# Fitting a Minibinder to a MarR-Type Domain

How do you hold on to a mostly helical surface where greasy side chains sit among polar and charged ones? Covering the greasy parts pays, but every polar group you bury gives up water and needs something in return. That is the problem posed by our target, a bacterial protein with a MarR-type helix-turn-helix domain.

Here is the target: MVQHSGPKPDHPEFSELAESLFSLIHYRSSVQKKCARLGEMECRFLNLLACQEKPVQMNTLAELLGVSESRITRLVERMVKKGLVTKHRSAQDRRSWNVGISTQGLDANMNVSAVSMEVQSELMANLPEEEREAIYRCVKTYIETFHKILENKDAELENAN

And here is our starting binder, with 63 residues in three helices: MSIKEFYKDIVYANFGGSEKKFKNQLKNYLKLVKELKKQGDIEGYKKRLKRYKFLKKIKKYIQ

Predicted complex (target, then binder):
Amino acid sequence: MVQHSGPKPDHPEFSELAESLFSLIHYRSSVQKKCARLGEMECRFLNLLACQEKPVQMNTLAELLGVSESRITRLVERMVKKGLVTKHRSAQDRRSWNVGISTQGLDANMNVSAVSMEVQSELMANLPEEEREAIYRCVKTYIETFHKILENKDAELENAN
Amino acid sequence: MSIKEFYKDIVYANFGGSEKKFKNQLKNYLKLVKELKKQGDIEGYKKRLKRYKFLKKIKKYIQ
């Protein structure tokens, strides 16, 4: 195969970094799916419930996840069918539904959270000890900067419509 | 210095942004681990006990 001899990017190592970051994000999503057999929204939902001290009303869940009430209703129905959450009428208002996490749901959420912690801990342990803090700071700055730029771009596109 | 802050950050991200919530979830997880042993699910018990011990070590590390 003949390699193209045209102009090359000014910063080829930055392009390789960007591809590597995309690959890591994709791989992390695959690990979550294998760990809990759940999609990203289901994992977010389950983690949200696991972090609450008591069952949460349906409309509050819609607000917390930033989705419609109809989407929350369907999500809750799927999660109840999987045995990961419970749905009960509110004791204070029998027309309201409260959603809580089941024992199976707690276990599933803990599996995802623990695997995430294991990966992060193993990463830290495998970095050269003397470079760990500097690497952490550099990556944190990179991610925060990238996030800020994307937020600004998103706002620009929203306003242009 | 930063290592403790690093582990605090990832605990907060994974367990609802509070050490109290992390401690509560870990306590509830231990109950599940003990129940698996009582039911005779030895493989489920061993796997989750190892995980519990790992998370308990992290809890000590961030205190």

Every structure and outcome I describe is computed, and none is measured. Substitutions are always in the binder, and each mutant is made from and compared with the incumbent, our best design so far.

## 1. N14D and L26G

N14D with L26G likely makes the binder neither tighter nor looser. On the first helix, D14 keeps the asparagine's hydrogen bonds to target N47 and S116 and adds a salt bridge to target R28, but stops packing against S113. L26, on the second helix, only grazes the target, so glycine has little contact to lose. The starting design stays.

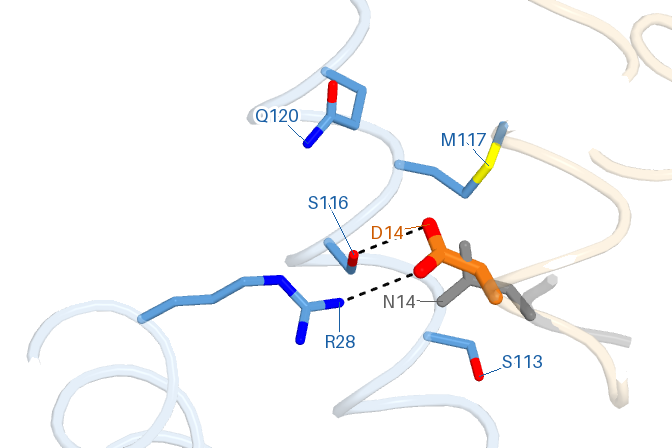
N14D near target R28, S113 and S116, with the old side chain gray, the new one orange and target residues blue. Each close-up shows one of several predicted models, with close polar atoms joined by dashes; only those that persist from model to model count as bonds in the text.

## 2. Y7F

Under Y7F, the interface is predicted to become stronger. Removing the hydroxyl from this first-helix ring costs a hydrogen bond to target S121, but the ring now lies against target M117, Q120 and M124. Binder I3 also gains packing, while binder D9 loses its polar contacts. I infer that this methionine-rich patch prefers a nonpolar ring. This is our new incumbent.

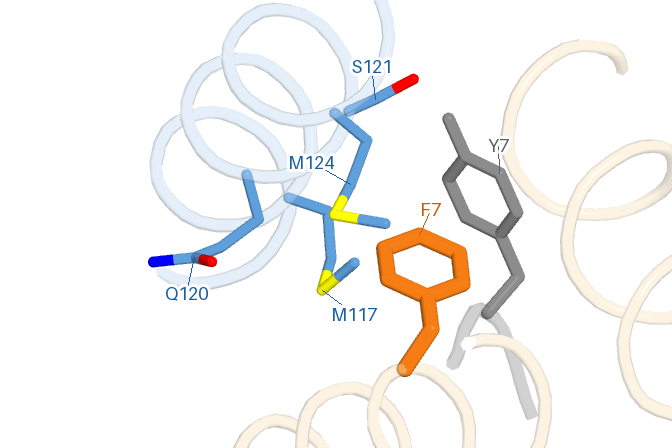
Y7F among target M117, Q120, S121 and M124.

## 3. Q25R and F54Y

The thing to know about Q25R with F54Y is that the pair is predicted to weaken the interaction. On the second helix, R25 trades a hydrogen bond to target N47 for one to S113. On the third, F54 rests on target M117, E118 and S121, whereas tyrosine hardly reaches M117. That lost packing is a plausible cause, though either substitution could be responsible. We keep neither.

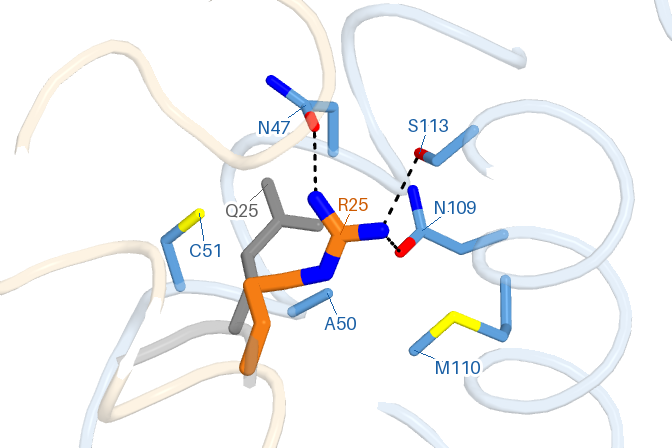
Q25R near target N47, A50, C51, N109 and S113.

## 4. N28T

The N28T mutant's predicted grip is no tighter or looser than before. From the second helix, N28 hydrogen-bonds to the backbone of target A50 and Q52 and touches L106. The shorter threonine just brushes L106. New contacts from binder Y29 and R51 to target D107 may compensate. The incumbent stands.

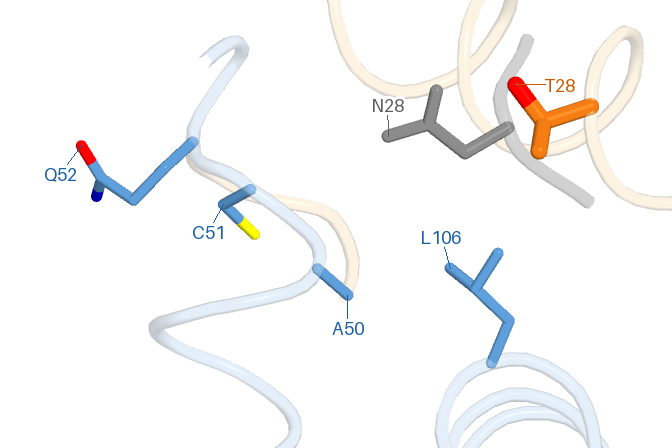
N28T beside target A50, Q52 and L106.

## 5. I3K and I10H

Swap in I3K and I10H, and we expect a weaker binder. Both sit on the first helix. Lysine keeps the isoleucine's contacts with target M124 and R132 but loses E133 and Y136, while H10 touches target Q120 as I10 does. Making this nonpolar face more polar may be the cost, particularly with a positive charge beside an arginine. Both isoleucines stay.

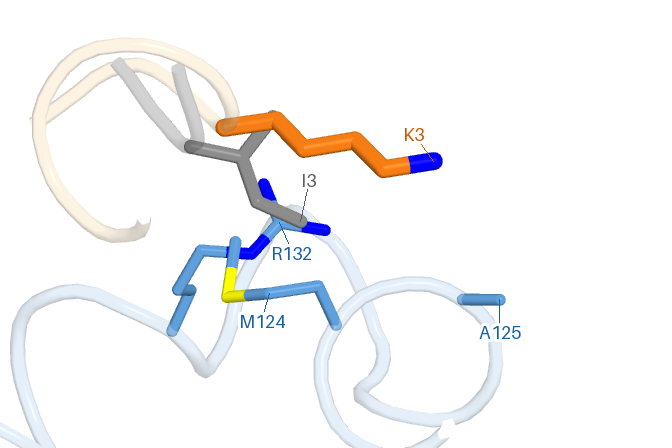
I3K near target M124 and R132, with the old binder laid onto the new pose.

## 6. N24I and N28K

N24I with N28K likely makes the binder tighter. On the second helix, I24 gives up a hydrogen bond to the backbone of target C51 and packs against C51 and E53. K28 keeps the backbone bonds to target A50 and Q52 and adds L49, as suits a long amine-tipped side chain among carbonyls. We cannot divide the credit, and both enter the incumbent.

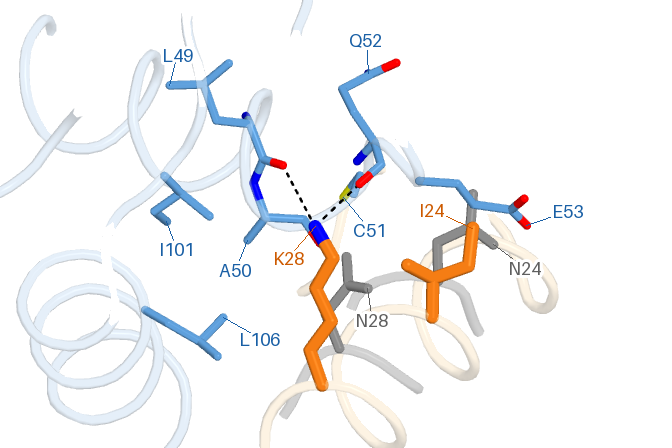
N28K and N24I beside target L49, A50, C51, Q52, E53 and L106.

## 7. F15L and K21Y

Under F15L and K21Y, the modelled interface becomes weaker. F15, in the loop after the first helix, spans target M110, S113 and M117, but leucine reaches only S113. On the second helix, Y21 touches target C51 just as lysine does. Losing the methionines looks like the simpler explanation, though it is not isolated. The incumbent stays.

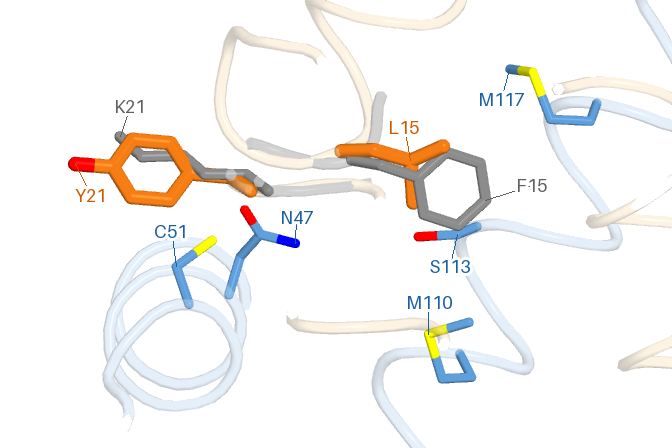
F15L and K21Y with target C51, M110, S113 and M117.

## 8. K28Y and L55Y

K28Y together with L55Y is predicted to weaken the interaction. Y28 hydrogen-bonds to the backbone of target Q52 and E53, giving up the bonds to L49 and A50. On the third helix, Y55 meets the same target methionines as leucine, M110 and M117, and its bulk and hydroxyl may suit them less well. Neither is carried forward.

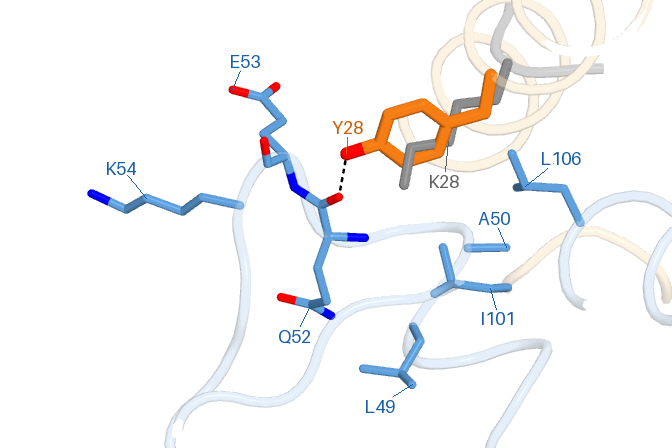
K28Y near target L49, A50, Q52, E53 and L106.

## 9. I3M and K28L

With I3M and K28L, the computed grip is about what it was. The flexible, nonpolar M3 retains the isoleucine's contacts and adds target R132 and I135. L28 loses the lysine's backbone hydrogen bonds and touches only target L106. Either a gain offsets a loss, or those bonds matter less than they appear to. We keep the incumbent.

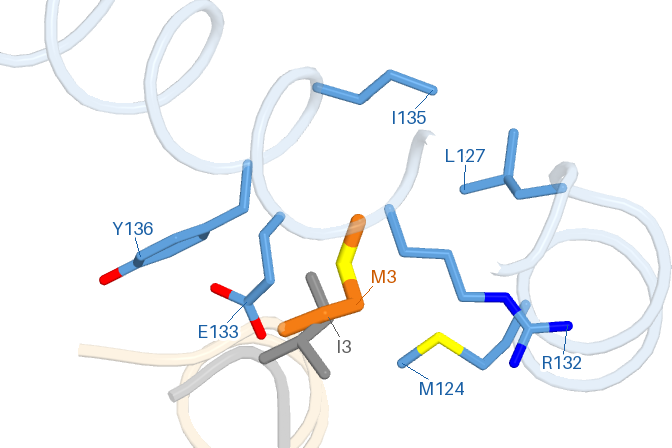
I3M among target M124, R132, E133, I135 and Y136.

## 10. F6W and I10F

Swap in F6W and I10F, and the mutant is predicted to bind much like the incumbent. Both larger side chains extend the first helix's reach: W6 adds target Q120 to Y136, and F10 adds target M117 to Q120. But binder F7 loses M117, so contact may simply be redistributed. Neither is adopted.

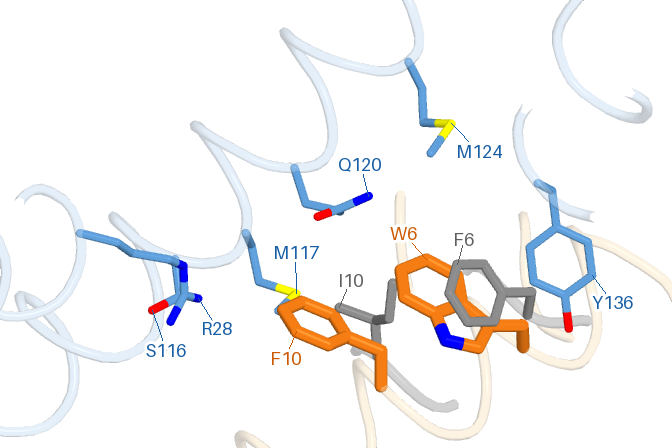
I10F and F6W near target M117, Q120 and Y136.

## 11. F6L and K60N

F6L with K60N likely leaves the binder neither tighter nor looser. Leucine packs against target Y136 as phenylalanine does, which suggests a ring is optional here. Position 60, on the third helix, makes no lasting target contact with either residue. The incumbent is unchanged.

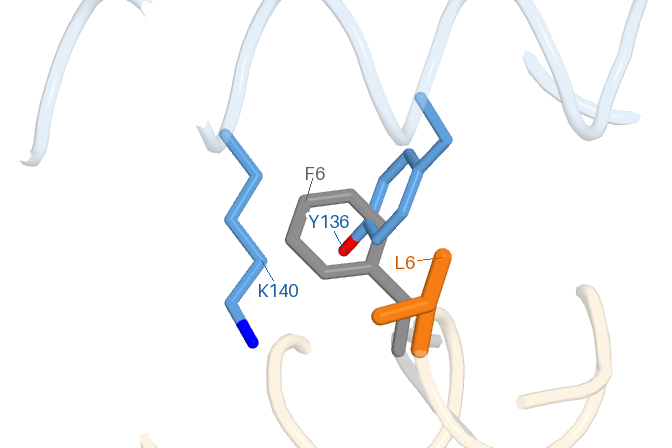
F6L beside target Y136 and K140.

## 12. M1A and K21I

Under M1A and K21I, the predicted interface becomes much weaker. The binder's terminal methionine lies against target Y136, whereas alanine only grazes E133. I21 still touches target C51, but binder I24 and Q25 lose that residue, and K28 loses its bond to target L49. Contacts thin at both ends of the site, and we cannot say which loss dominates. We discard both substitutions.

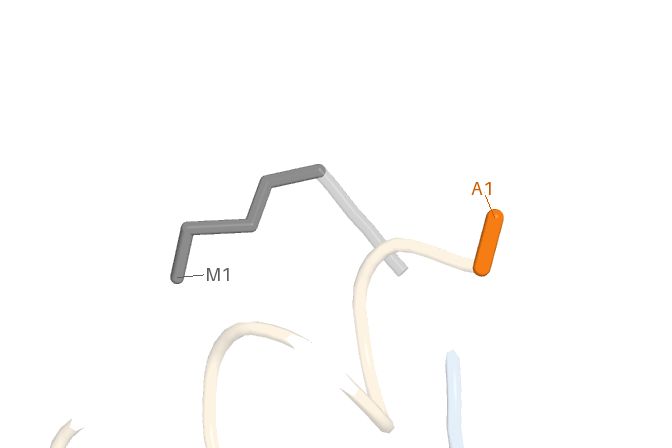
M1A, with the old binder laid onto the new pose and no target residue close enough to draw.

## 13. L32F

The thing to know about L32F is that it is predicted to leave the interaction about the same. On the second helix, leucine packs against target T103, L106 and D107, and phenylalanine keeps T103 and D107. The ring seems to fit without offering anything extra, so L32 remains.

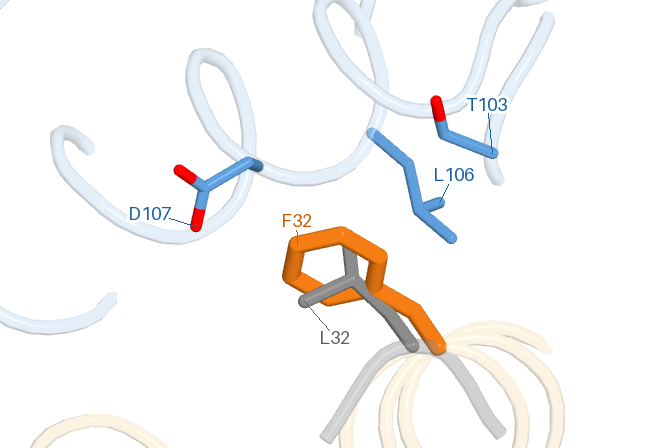
L32F beside target T103, L106 and D107.

## 14. K28N and R51I

The K28N and R51I mutant's expected grip is no tighter or looser than before. N28 keeps the backbone bonds to target A50 and Q52 but loses L49. On the third helix, I51 exchanges the arginine's hydrogen bond to target N111, and its packing there and on A114, for contact with M110. Neither positive charge looks essential, which hints that I24 contributes to mutant 6's gain. The incumbent holds.

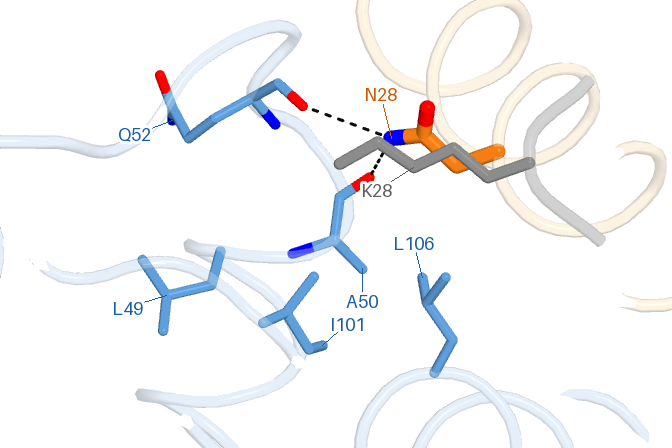
K28N near target L49, A50, Q52 and L106.

## 15. F6V and Y29L

Swap in F6V and Y29L, and the prediction is a much weaker binder. V6 still touches target Y136, and L29, on the second helix, still touches target M110. Binder L32 loses target T103 and binder L55 loses M110, but these changes hardly explain so large a drop. Perhaps the smaller side chains support the helices less well. Both rings stay.

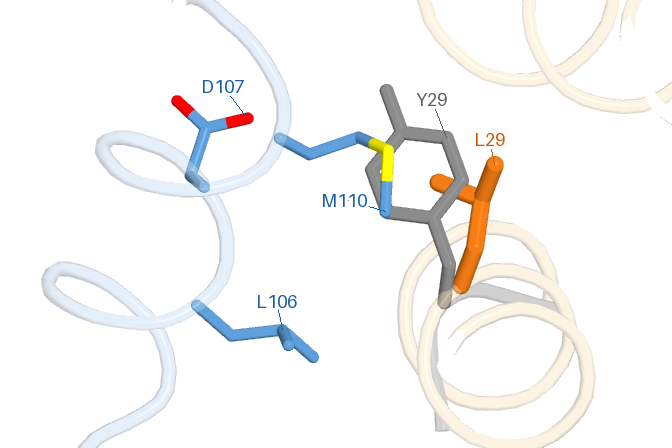
Y29L near target L106, D107 and M110.

## 16. F6P and F15L

F6P with F15L likely makes the binder looser. P6 touches target Y136 and now K140, while L15 keeps target S113 and M117 but again loses M110. The whole binder shifts on the target. Proline lacks the backbone NH that a helix relies on, so it may contribute alongside the smaller loop residue. We keep neither.

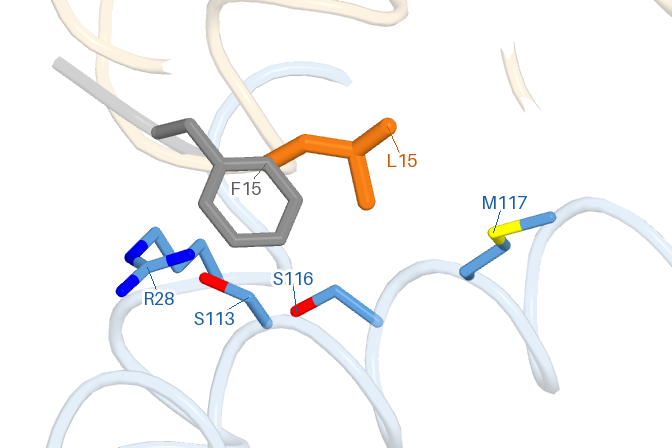
F15L near target S113 and M117, with the old binder laid onto the new pose.

## 17. R51K and L55F

Under R51K and L55F, we expect the interface to become weaker. K51 preserves the hydrogen bond to target N111. F55 adds target S113 and A114 to the leucine's contacts, yet binder F7 and F15 both lose target M117. As with Y55, a ring here may disturb its neighbours' packing. The incumbent remains.

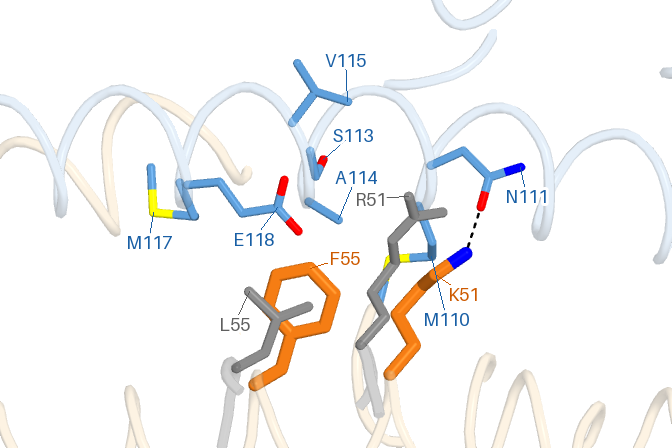
R51K and L55F near target M110, N111, S113, A114 and M117.

## 18. N14E and R51Q

N14E with R51Q is predicted to strengthen the interaction. E14 turns the asparagine's hydrogen bond to target R28 into a salt bridge while still packing against S113 and M117. D14 also makes that bridge, with no overall gain in mutant 1, so glutamate's extra length may matter. Q51 keeps contact with target N111 and A114 without a charge, and binder Y29 gains a hydrogen bond to target N109. The credit belongs to the pair, and we carry both forward.

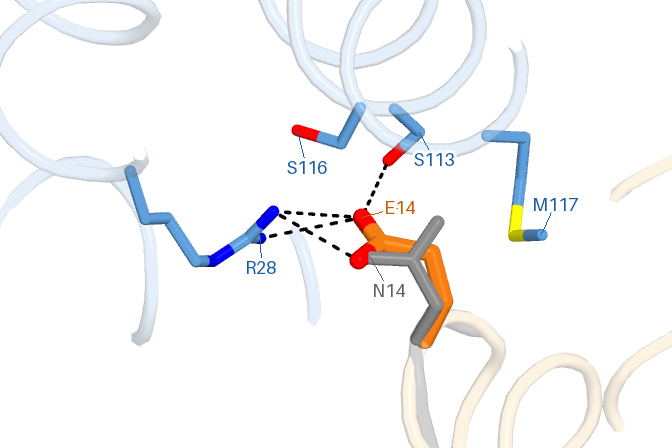
N14E among target R28, S113, S116 and M117.

## What this target wants

Our best design carries Y7F, N14E, N24I, N28K and R51Q. It is predicted to bind far better than the start, with a confidently modelled interface.

Here is its sequence: MSIKEFFKDIVYAEFGGSEKKFKIQLKKYLKLVKELKKQGDIEGYKKRLKQYKFLKKIKKYIQ

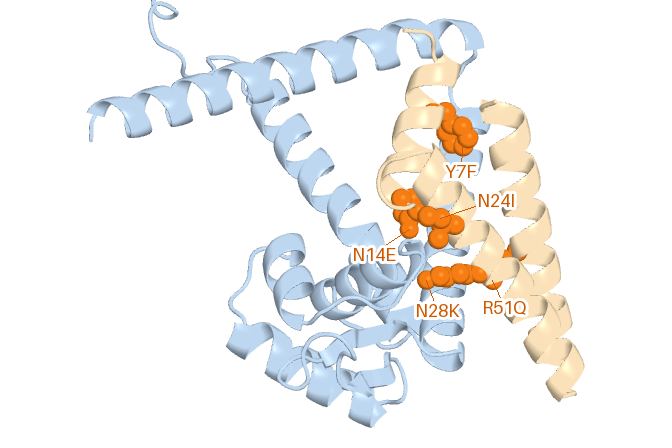
The final complex, with the target pale blue, the binder pale orange and side chains that differ from the start as orange spheres.

The predictions favor nonpolar cover around target M117, supplied by binder F7, V11, F15, F54, L55 and I58. Phenylalanine over tyrosine at position 7 is the one gain we can assign to a single substitution. Toward target M124 and Y136, they favor keeping M1, isoleucine or methionine at 3, and a leucine or larger hydrophobe at 6.

Around that core, they favor binder E14 opposite target R28, Q25 bonding to target N47 and N109, Q51 bonding to target N111, and R48 paired with target D107. Binder I24 covers target C51, and Y29 lies against target M110. Lysine serves at 28, though that position appears tolerant.

What should you avoid? The predictions lean against rings at 55, leucine at 15, valine or proline at 6, polar replacements at 3, 10 and 54, and giving up M1, K21, Q25 or Y29. Each of those warnings comes from paired substitutions, so hold it loosely.